Engineer: This site asks a binder to satisfy the backbone hydrogen bonds of an exposed strand while covering greasy side chains set among polar ones. The target is a thioredoxin-like fold domain-containing protein from Alicyclobacillaceae.

Its sequence is: MLIGKKDQEAISSHFQALTGKVRMVLFEAAMDCPYCAQTKELVTEVAALSPHIDVEIYNYHTDEVAVRKYGITKIPAIVLLDDQDKDYGIRFYGIPSGYEFSTLIEDIMMVSTGKTSLTEKTVEVLKNLKQKVHLQVFVTPT

The starting minibinder, 63 residues long, is: NNYENVESQSLLEVNDKWYLLTIYKDGSVSKTPASEDTPVKVPNTKPLDHEKMVQRVLKAIGL

Modelled complex:
């Protein structure tokens, strides 16, 4: 159990606000992936805290269609999708620990509710964005 | 190779082209050509402020 009891209670409280289903899609492998097993355990524990959260697991080396579909280049990788399989471009690479874990929880909330912490000005700029933009944020050196 | 003024680095893909996004401690940003495998030397070690990060990305792409 990677998530302590106090953290589970805090996360469960936040997850009471979930409305839409969130799919956590994990890409992993048994070989040459030192954090894959721990990340799999972590996402499973997170999903257990709400019926709105499902986990789907793909093998990076054999599930080639899914790997290409989501543009996965590193493992472990987590993709967040909503209840209509909409890909918001959110990716977590490596094990999300510390405050990266808090970011994962916040992103789950945003995908489920459709609500954002962004200002109205920023949202309007993003709605008019003509470019495909994908940001990868790393919490450890690569 | 002076990282003293660097706050964090991220990888940014814009229209299928990859860039290294460098965020400096004074709030300025740079976008330099990269690949999806480019090493990130200065990770993001603070809780992510989504509004601030989005604004830095928009600045880096000229918006």
């Amino acid at each position: 159990m990677l998530i302590g009891k106090k953290d589970q209670e805090a996360i469960s409280s936040h997850f009471q606000a979930l409305t839409g289903k969130v799919r956590m899609v994990l890409f992993e492998a048994a070989m040459d992936c030192p954090y894959c097993a721990q990340t799999k355990e972590l996402v499973t524990e997170v999903a257990a805290l709400s019926p709105h959260i499902d986990v789907e697991i793909y093998n990076y080396h054999t599930d080639e269609v899914a790997v290409r579909k989501y543009g996965i280049t590193k493992i472990p990788a987590i993709v967040l999708l909503d209840d209509q399989d909409k890909d918001y471009g959110i990716r977590f690479y490596g094990i999300p620990s510390g405050y990266e874990f808090s970011t994962l929880i916040e992103d789950i909330m945003m995908v489920s509710t459709g609500k954002t912490s962004l200002t109205e000005k920023t949202v309007e700029v993003l709605k008019n964005l003509k470019q495909k933009v994908h940001l990868q944020v790393f919490v450890t050196p690569t | 190779n002076n990282y003293e003024n660097v706050e964090s680095q991220s990888l940014l893909e814009v229209n299928d082209k990859w860039y290294l996004l460098t965020i400096y401690k004074d709030g300025s940003v740079s976008k330099t050509p990269a690949s999806e495998d480019t090493p990130v030397k200065v990770p993001n070690t603070k809780p992510l402020d989504h509004e601030k990060m989005v604004q830095r990305v928009l600045k880096a792409i000229g918006l």

Analyst: The binder's first strand pairs with the target strand around His134 and Gln136, a loop passes target Phe138, and a helix lies against the target's helices. All structures and outcomes here are computed, and none has been checked by experiment.

Engineer: Is the mutant with aspartate in place of Thr45 better, worse or the same as the start?

Analyst: Worse, by prediction. This binder loop residue hydrogen-bonds through its backbone to target Tyr99, and with aspartate the binder has no reliable placement. A negative charge may be unwelcome here.

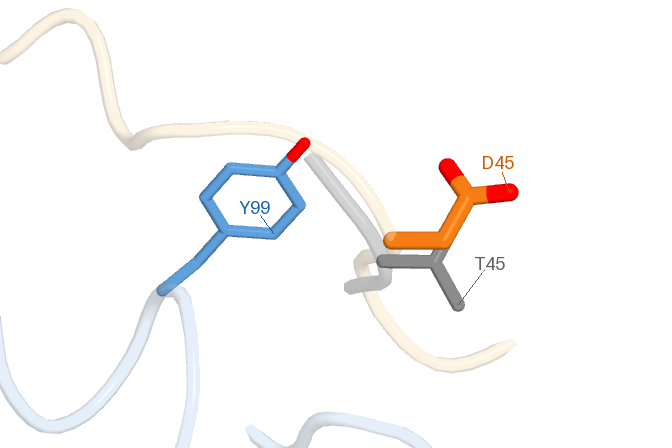
Aspartate in place of Thr45 near target Tyr99, with the old side chain gray, the new one orange and the target blue. Dashes in these pictures mark polar contacts in a single prediction; the discussion ignores those that don't recur across predictions.

Engineer: How would you tag isoleucine in place of Leu12: better, worse or tie?

Analyst: Worse, as modelled. Leu12, on the binder's first strand, rests against target Leu135, whereas the mutant's position is uncertain. Isoleucine is just as greasy but branches nearer the backbone, so leucine's shape probably matters.

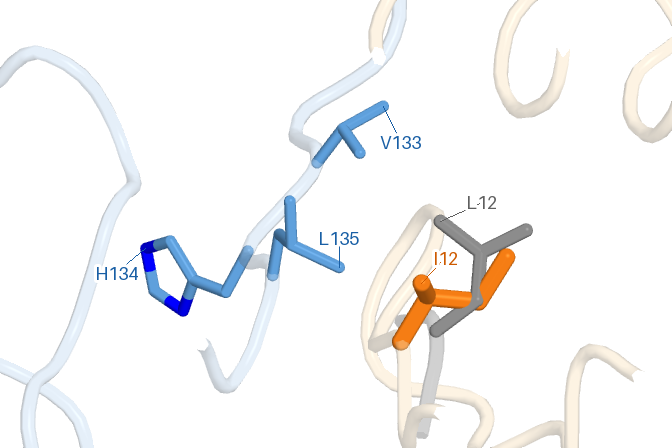
Isoleucine in place of Leu12, with target Val133, His134 and Leu135.

Engineer: Give me a call on glycine in place of Pro43 with alanine in place of Leu48: keep, cut or indifferent?

Analyst: Cut; predicted binding worsens. In the binder's loop, Pro43 lies against target Val139, Thr140 and Pro141, and Leu48 against target Thr103. No convincing complex emerges for the mutant. Both mutations remove nonpolar surface, and glycine may loosen the loop, but neither can be blamed alone.

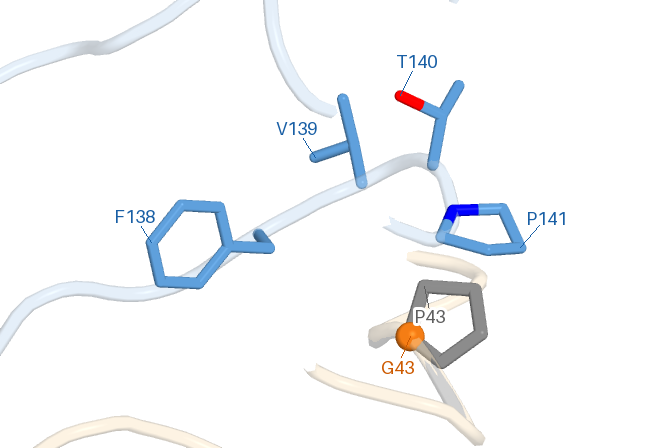
Glycine in place of Pro43, overlaid on the earlier design's pose, with target Phe138 through Pro141.

Engineer: Does histidine in place of Asn15 do better, worse or the same?

Analyst: It is expected to do worse. Asn15, just past the binder's first strand, touches target Gln131 and hydrogen-bonds to the backbone of target Lys132 through both backbone and side chain. The mutant cannot be placed with confidence; perhaps a ring cannot reproduce the small amide's geometry.

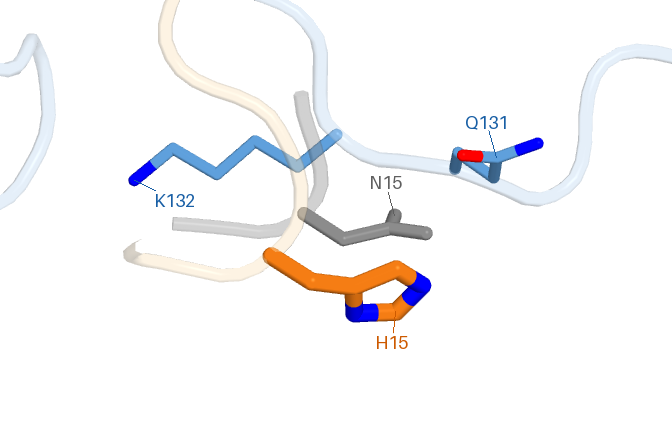
Histidine in place of Asn15, beside target Gln131 and Lys132.

Engineer: Which tag fits arginine in place of Glu13 with histidine in place of Gln55?

Analyst: Worse, in the predictions. Binder Glu13 hydrogen-bonds to target His134 through backbone and side chain, while Gln55, on the binder's helix, bonds to target Thr122. How the mutant sits is unresolved, and either the charge reversal or the lost amide could be responsible.

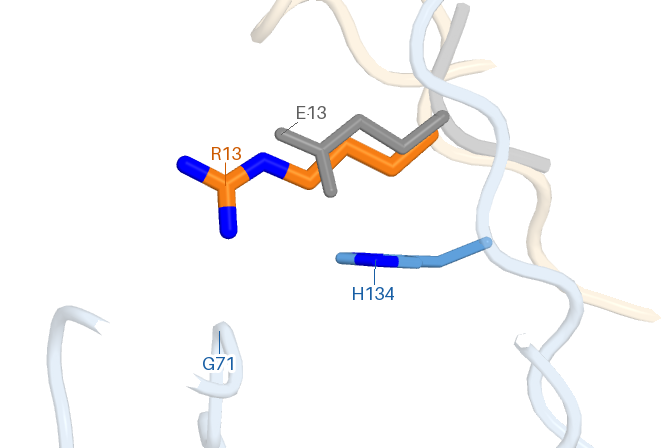
Arginine in place of Glu13, with target Gly71 and His134.

Engineer: Keep or cut leucine in place of Asn44 together with leucine in place of Ile61?

Analyst: Keep; predicted binding improves greatly, and this becomes the working design. Like the asparagine, binder Leu44 touches target Val137 and pairs with the backbone of Phe138, but it adds packing against Val139 and backbone hydrogen bonding to Thr140. The loop's other contacts shift: binder Pro43 trades target Pro141 for Phe138, and binder Val40 loses its bonds to target Thr142. Binder helix position 61 only grazes target Leu129, Gln131 and Val133 with either residue. The loop looks the likelier source of the gain, though the mutations are not tested separately.

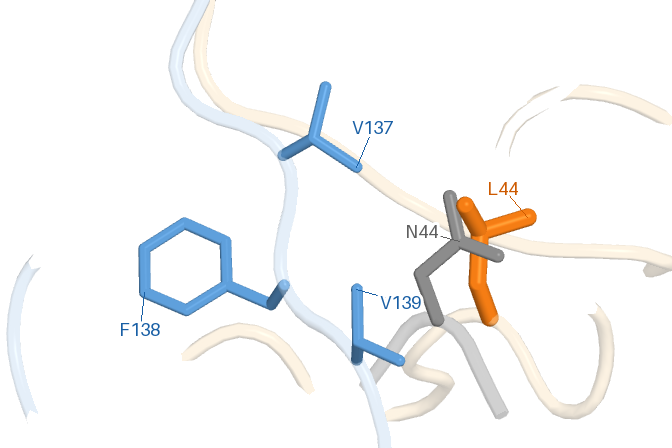
Leucine in place of Asn44, with target Val137, Phe138 and Val139.

Engineer: Against that working design, is isoleucine in place of Glu13 with histidine in place of Leu48 better, worse or the same?

Analyst: Far worse, as computed. Isoleucine cannot make the glutamate's side-chain hydrogen bond to target His134, and histidine puts a polar ring where leucine meets target Thr103. Either could hurt, and there is no dependable mutant complex to inspect.

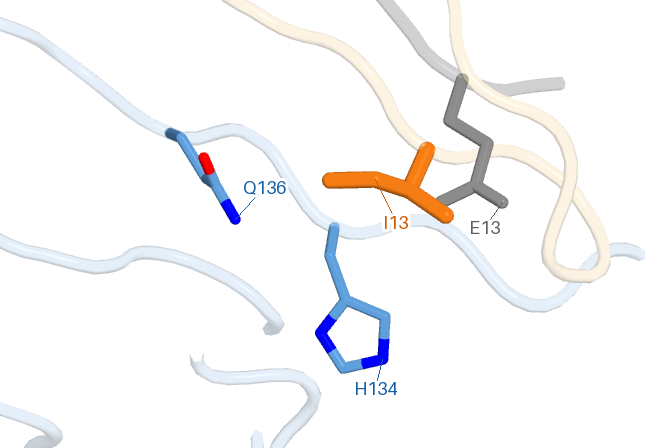
Isoleucine in place of Glu13, near target His134 and Gln136.

Engineer: What tag goes on glutamate in place of Lys46?

Analyst: Worse, by a large predicted margin. Lys46, in the binder's loop, only brushes target Tyr99, yet the mutant finds no clear binding position. The contacts do not explain the loss.

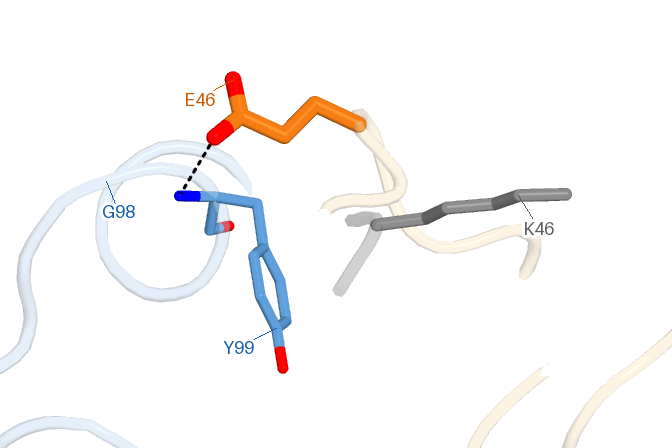
Glutamate in place of Lys46, near target Gly98 and Tyr99.

Engineer: What is your call on threonine in place of Glu13?

Analyst: Cut; modelled binding worsens sharply, and the arrangement becomes uncertain. Glutamate both lies against target His134 and hydrogen-bonds to it. Threonine suits strands, but probably lacks the reach or charge for that partnership.

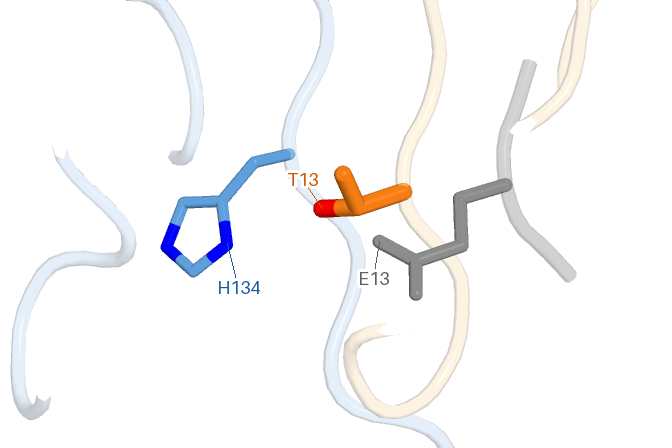
Threonine in place of Glu13, beside target His134.

Engineer: Is asparagine in place of Thr45 better, worse or the same?

Analyst: Better, by prediction, so it joins Leu44 and Leu61 in the working design. Old and new residues alike only skim target Tyr99 and Thr140, and binder Leu44 loses its packing against target Val139, so the contacts leave the gain unexplained. The contrast with the similarly shaped aspartate suggests a preference for a neutral side chain, although that mutant has the starting loop.

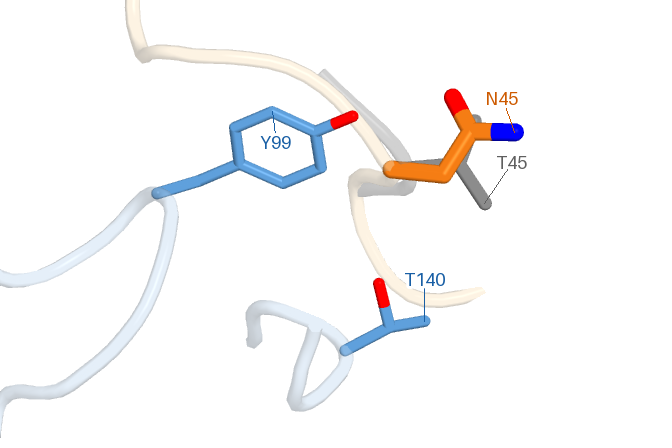
Asparagine in place of Thr45, with target Tyr99 and Thr140.

Engineer: Tag phenylalanine in place of Gln55 with arginine in place of Leu58.

Analyst: Worse, and greatly so in the predictions, with no trustworthy placement. On the binder's helix, phenylalanine cannot supply the hydrogen bond to target Thr122, and arginine brings charge where leucine covers target Val125. Either mismatch might account for it.

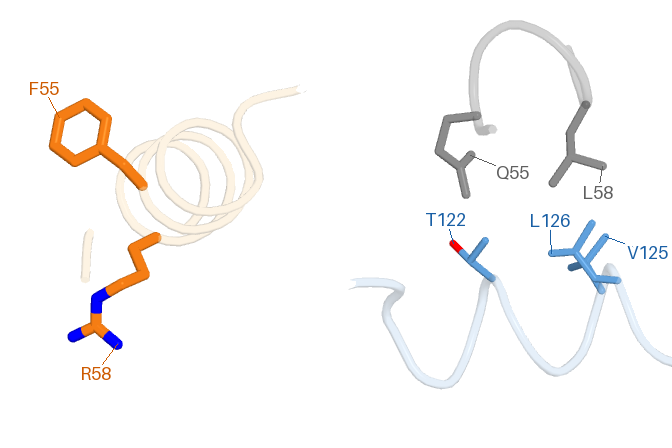
Phenylalanine in place of Gln55 and arginine in place of Leu58, overlaid on the earlier design's pose, with target Thr122, Val125 and Leu126.

Engineer: Keep, cut or indifferent on tryptophan in place of Lys46?

Analyst: Cut; expected binding falls steeply, and the complex is poorly defined. Lysine's faint contact with target Tyr99 again offers little explanation. Since an acid and a large aromatic both fare badly, lysine may support the loop indirectly.

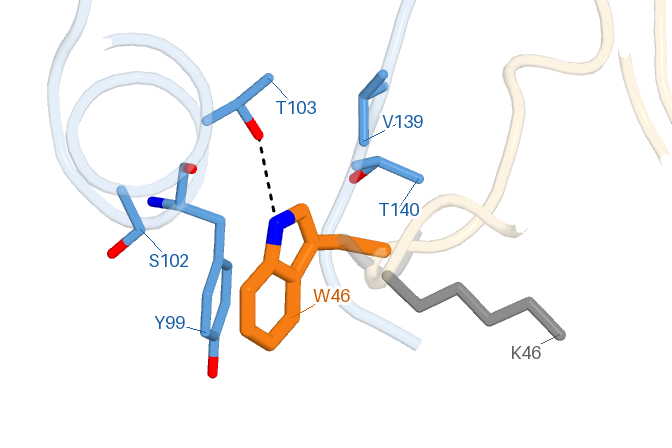
Tryptophan in place of Lys46, with target Tyr99, Ser102, Thr103, Val139 and Thr140.

Engineer: How does tyrosine in place of Val57 compare with the working design?

Analyst: It is predicted to be far worse. Val57, on the binder's helix, sits against target Leu135, as do binder Leu12 and Met53. The mutant has no settled fit, plausibly because a large ring crowds that nonpolar cluster.

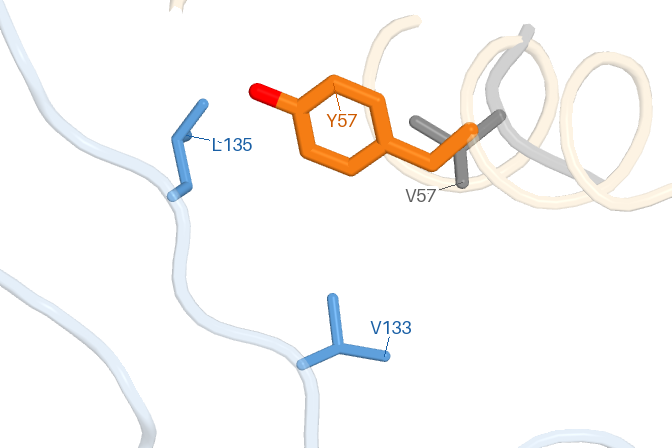
Tyrosine in place of Val57, with target Val133 and Leu135.

Engineer: Better, worse or tie for alanine in place of Leu12 with phenylalanine in place of Leu44?

Analyst: Much worse, as modelled. Binder Ala12 scarcely reaches target Leu135, and binder Asn15 loses its hold on target Gln131 and Lys132. Binder Phe44 keeps the backbone pairing with target Phe138 and Thr140 and touches Val137. Binder Val14, Lys46 and Met53 gain contacts with target Val133, Val139 and Val137 respectively, without making up the loss. Weaker strand packing is a plausible cause, but neither mutation is isolated.

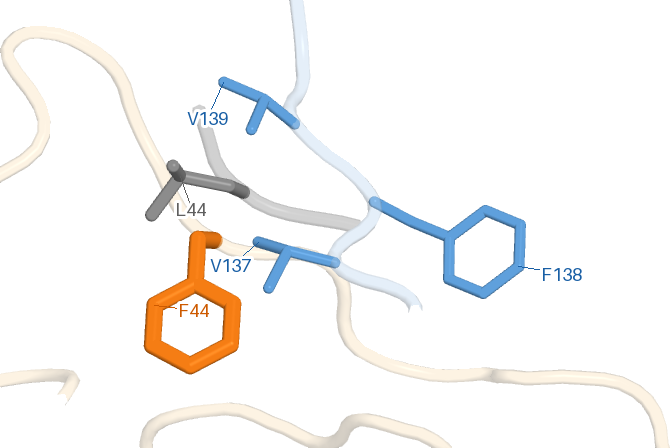
Phenylalanine in place of Leu44, with target Val137, Phe138 and Val139.

Engineer: Give me a call on glutamate in place of Asp16.

Analyst: Indifferent; predicted binding is about flat, and the working design retains aspartate. This binder loop residue forms a salt bridge with target Lys132, while glutamate makes no lasting contact. The bridge probably contributes little.

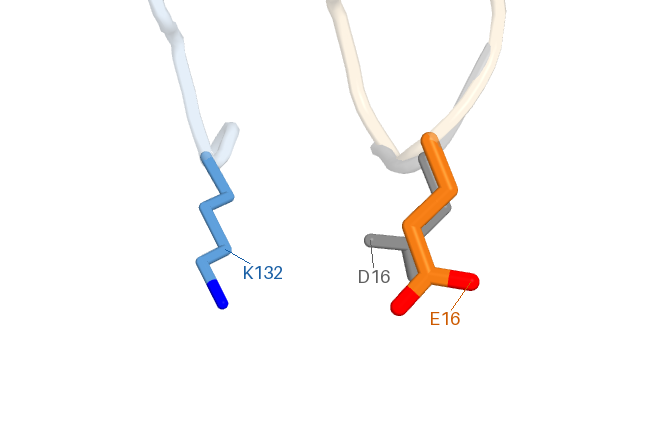
Glutamate in place of Asp16, near target Lys132.

Engineer: Is phenylalanine in place of Leu63 better, worse or the same?

Analyst: Far worse, by prediction. The binder's terminal leucine hardly meets target Leu129 and Gln131, whereas phenylalanine settles against Val125 and Leu129. Elsewhere, binder Trp18 loses contact with target His134, and binder His50 loses a hydrogen bond to target Glu106. The ring may gain local packing by nudging the rest of the interface out of position.

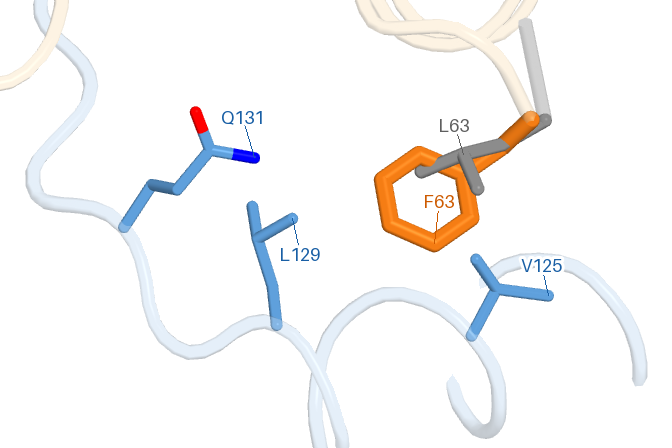
Phenylalanine in place of Leu63, with target Val125, Leu129 and Gln131.

Engineer: How would you tag serine in place of Leu12?

Analyst: Worse, by a wide computed margin, and without a credible bound arrangement. Small, polar serine is unlikely to cover target Leu135 as leucine does. Together with the isoleucine and alanine mutants, this suggests a need for both nonpolar bulk and leucine's shape.

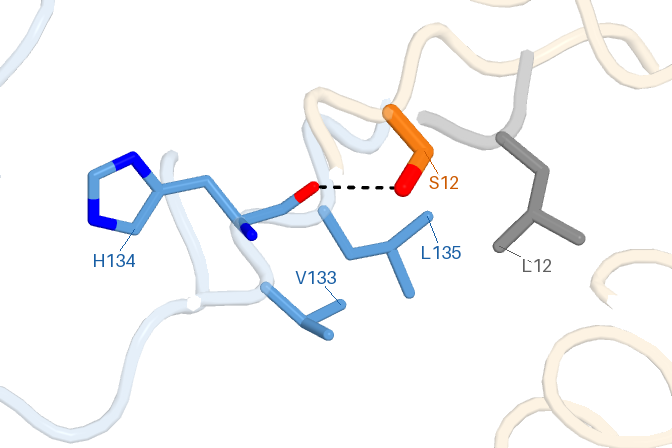
Serine in place of Leu12, with target Val133, His134 and Leu135.

Engineer: Which design comes out best overall?

Analyst: The one with leucine in place of Asn44, asparagine in place of Thr45 and leucine in place of Ile61. It is predicted to bind far better than the start, with a confidently modelled interface.

Its sequence is: NNYENVESQSLLEVNDKWYLLTIYKDGSVSKTPASEDTPVKVPLNKPLDHEKMVQRVLKALGL

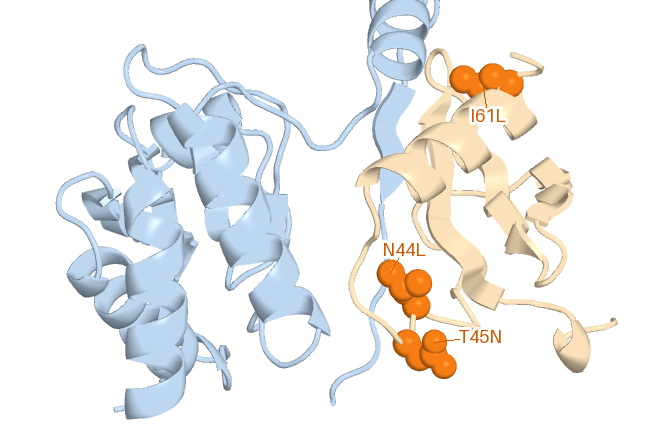
The whole final complex, with the target pale blue, the binder pale orange and the side chains that differ from the start as orange spheres.

Engineer: So what does this target want from a binder?

Analyst: The predictions favor backbone pairing along target Lys132 through Thr140, supplied by binder Leu11, Glu13, Asn15 and Leu44. Among binder side chains, they favor glutamate at 13 for target His134, asparagine at 15, and leucine at 12 with compact valine at 57 around target Leu135. Leucines at binder positions 44 and 61 are favored as a pair, along with neutral asparagine at 45 and lysine at 46.

Binder Pro43, Leu48 and Leu58 provide nonpolar packing and Gln55 a hydrogen bond, though their mutations come only in pairs. On the binder's helix, His50 and Glu51 add polar contacts and Met53 and Val54 greasy ones, all untested by mutation.

The predictions argue against shrinking or reshaping binder Leu12, replacing Glu13, putting acids at 45 or 46, and putting aromatic rings at 46, 57 or 63. They favor preserving the fit of the whole interface over adding a local contact.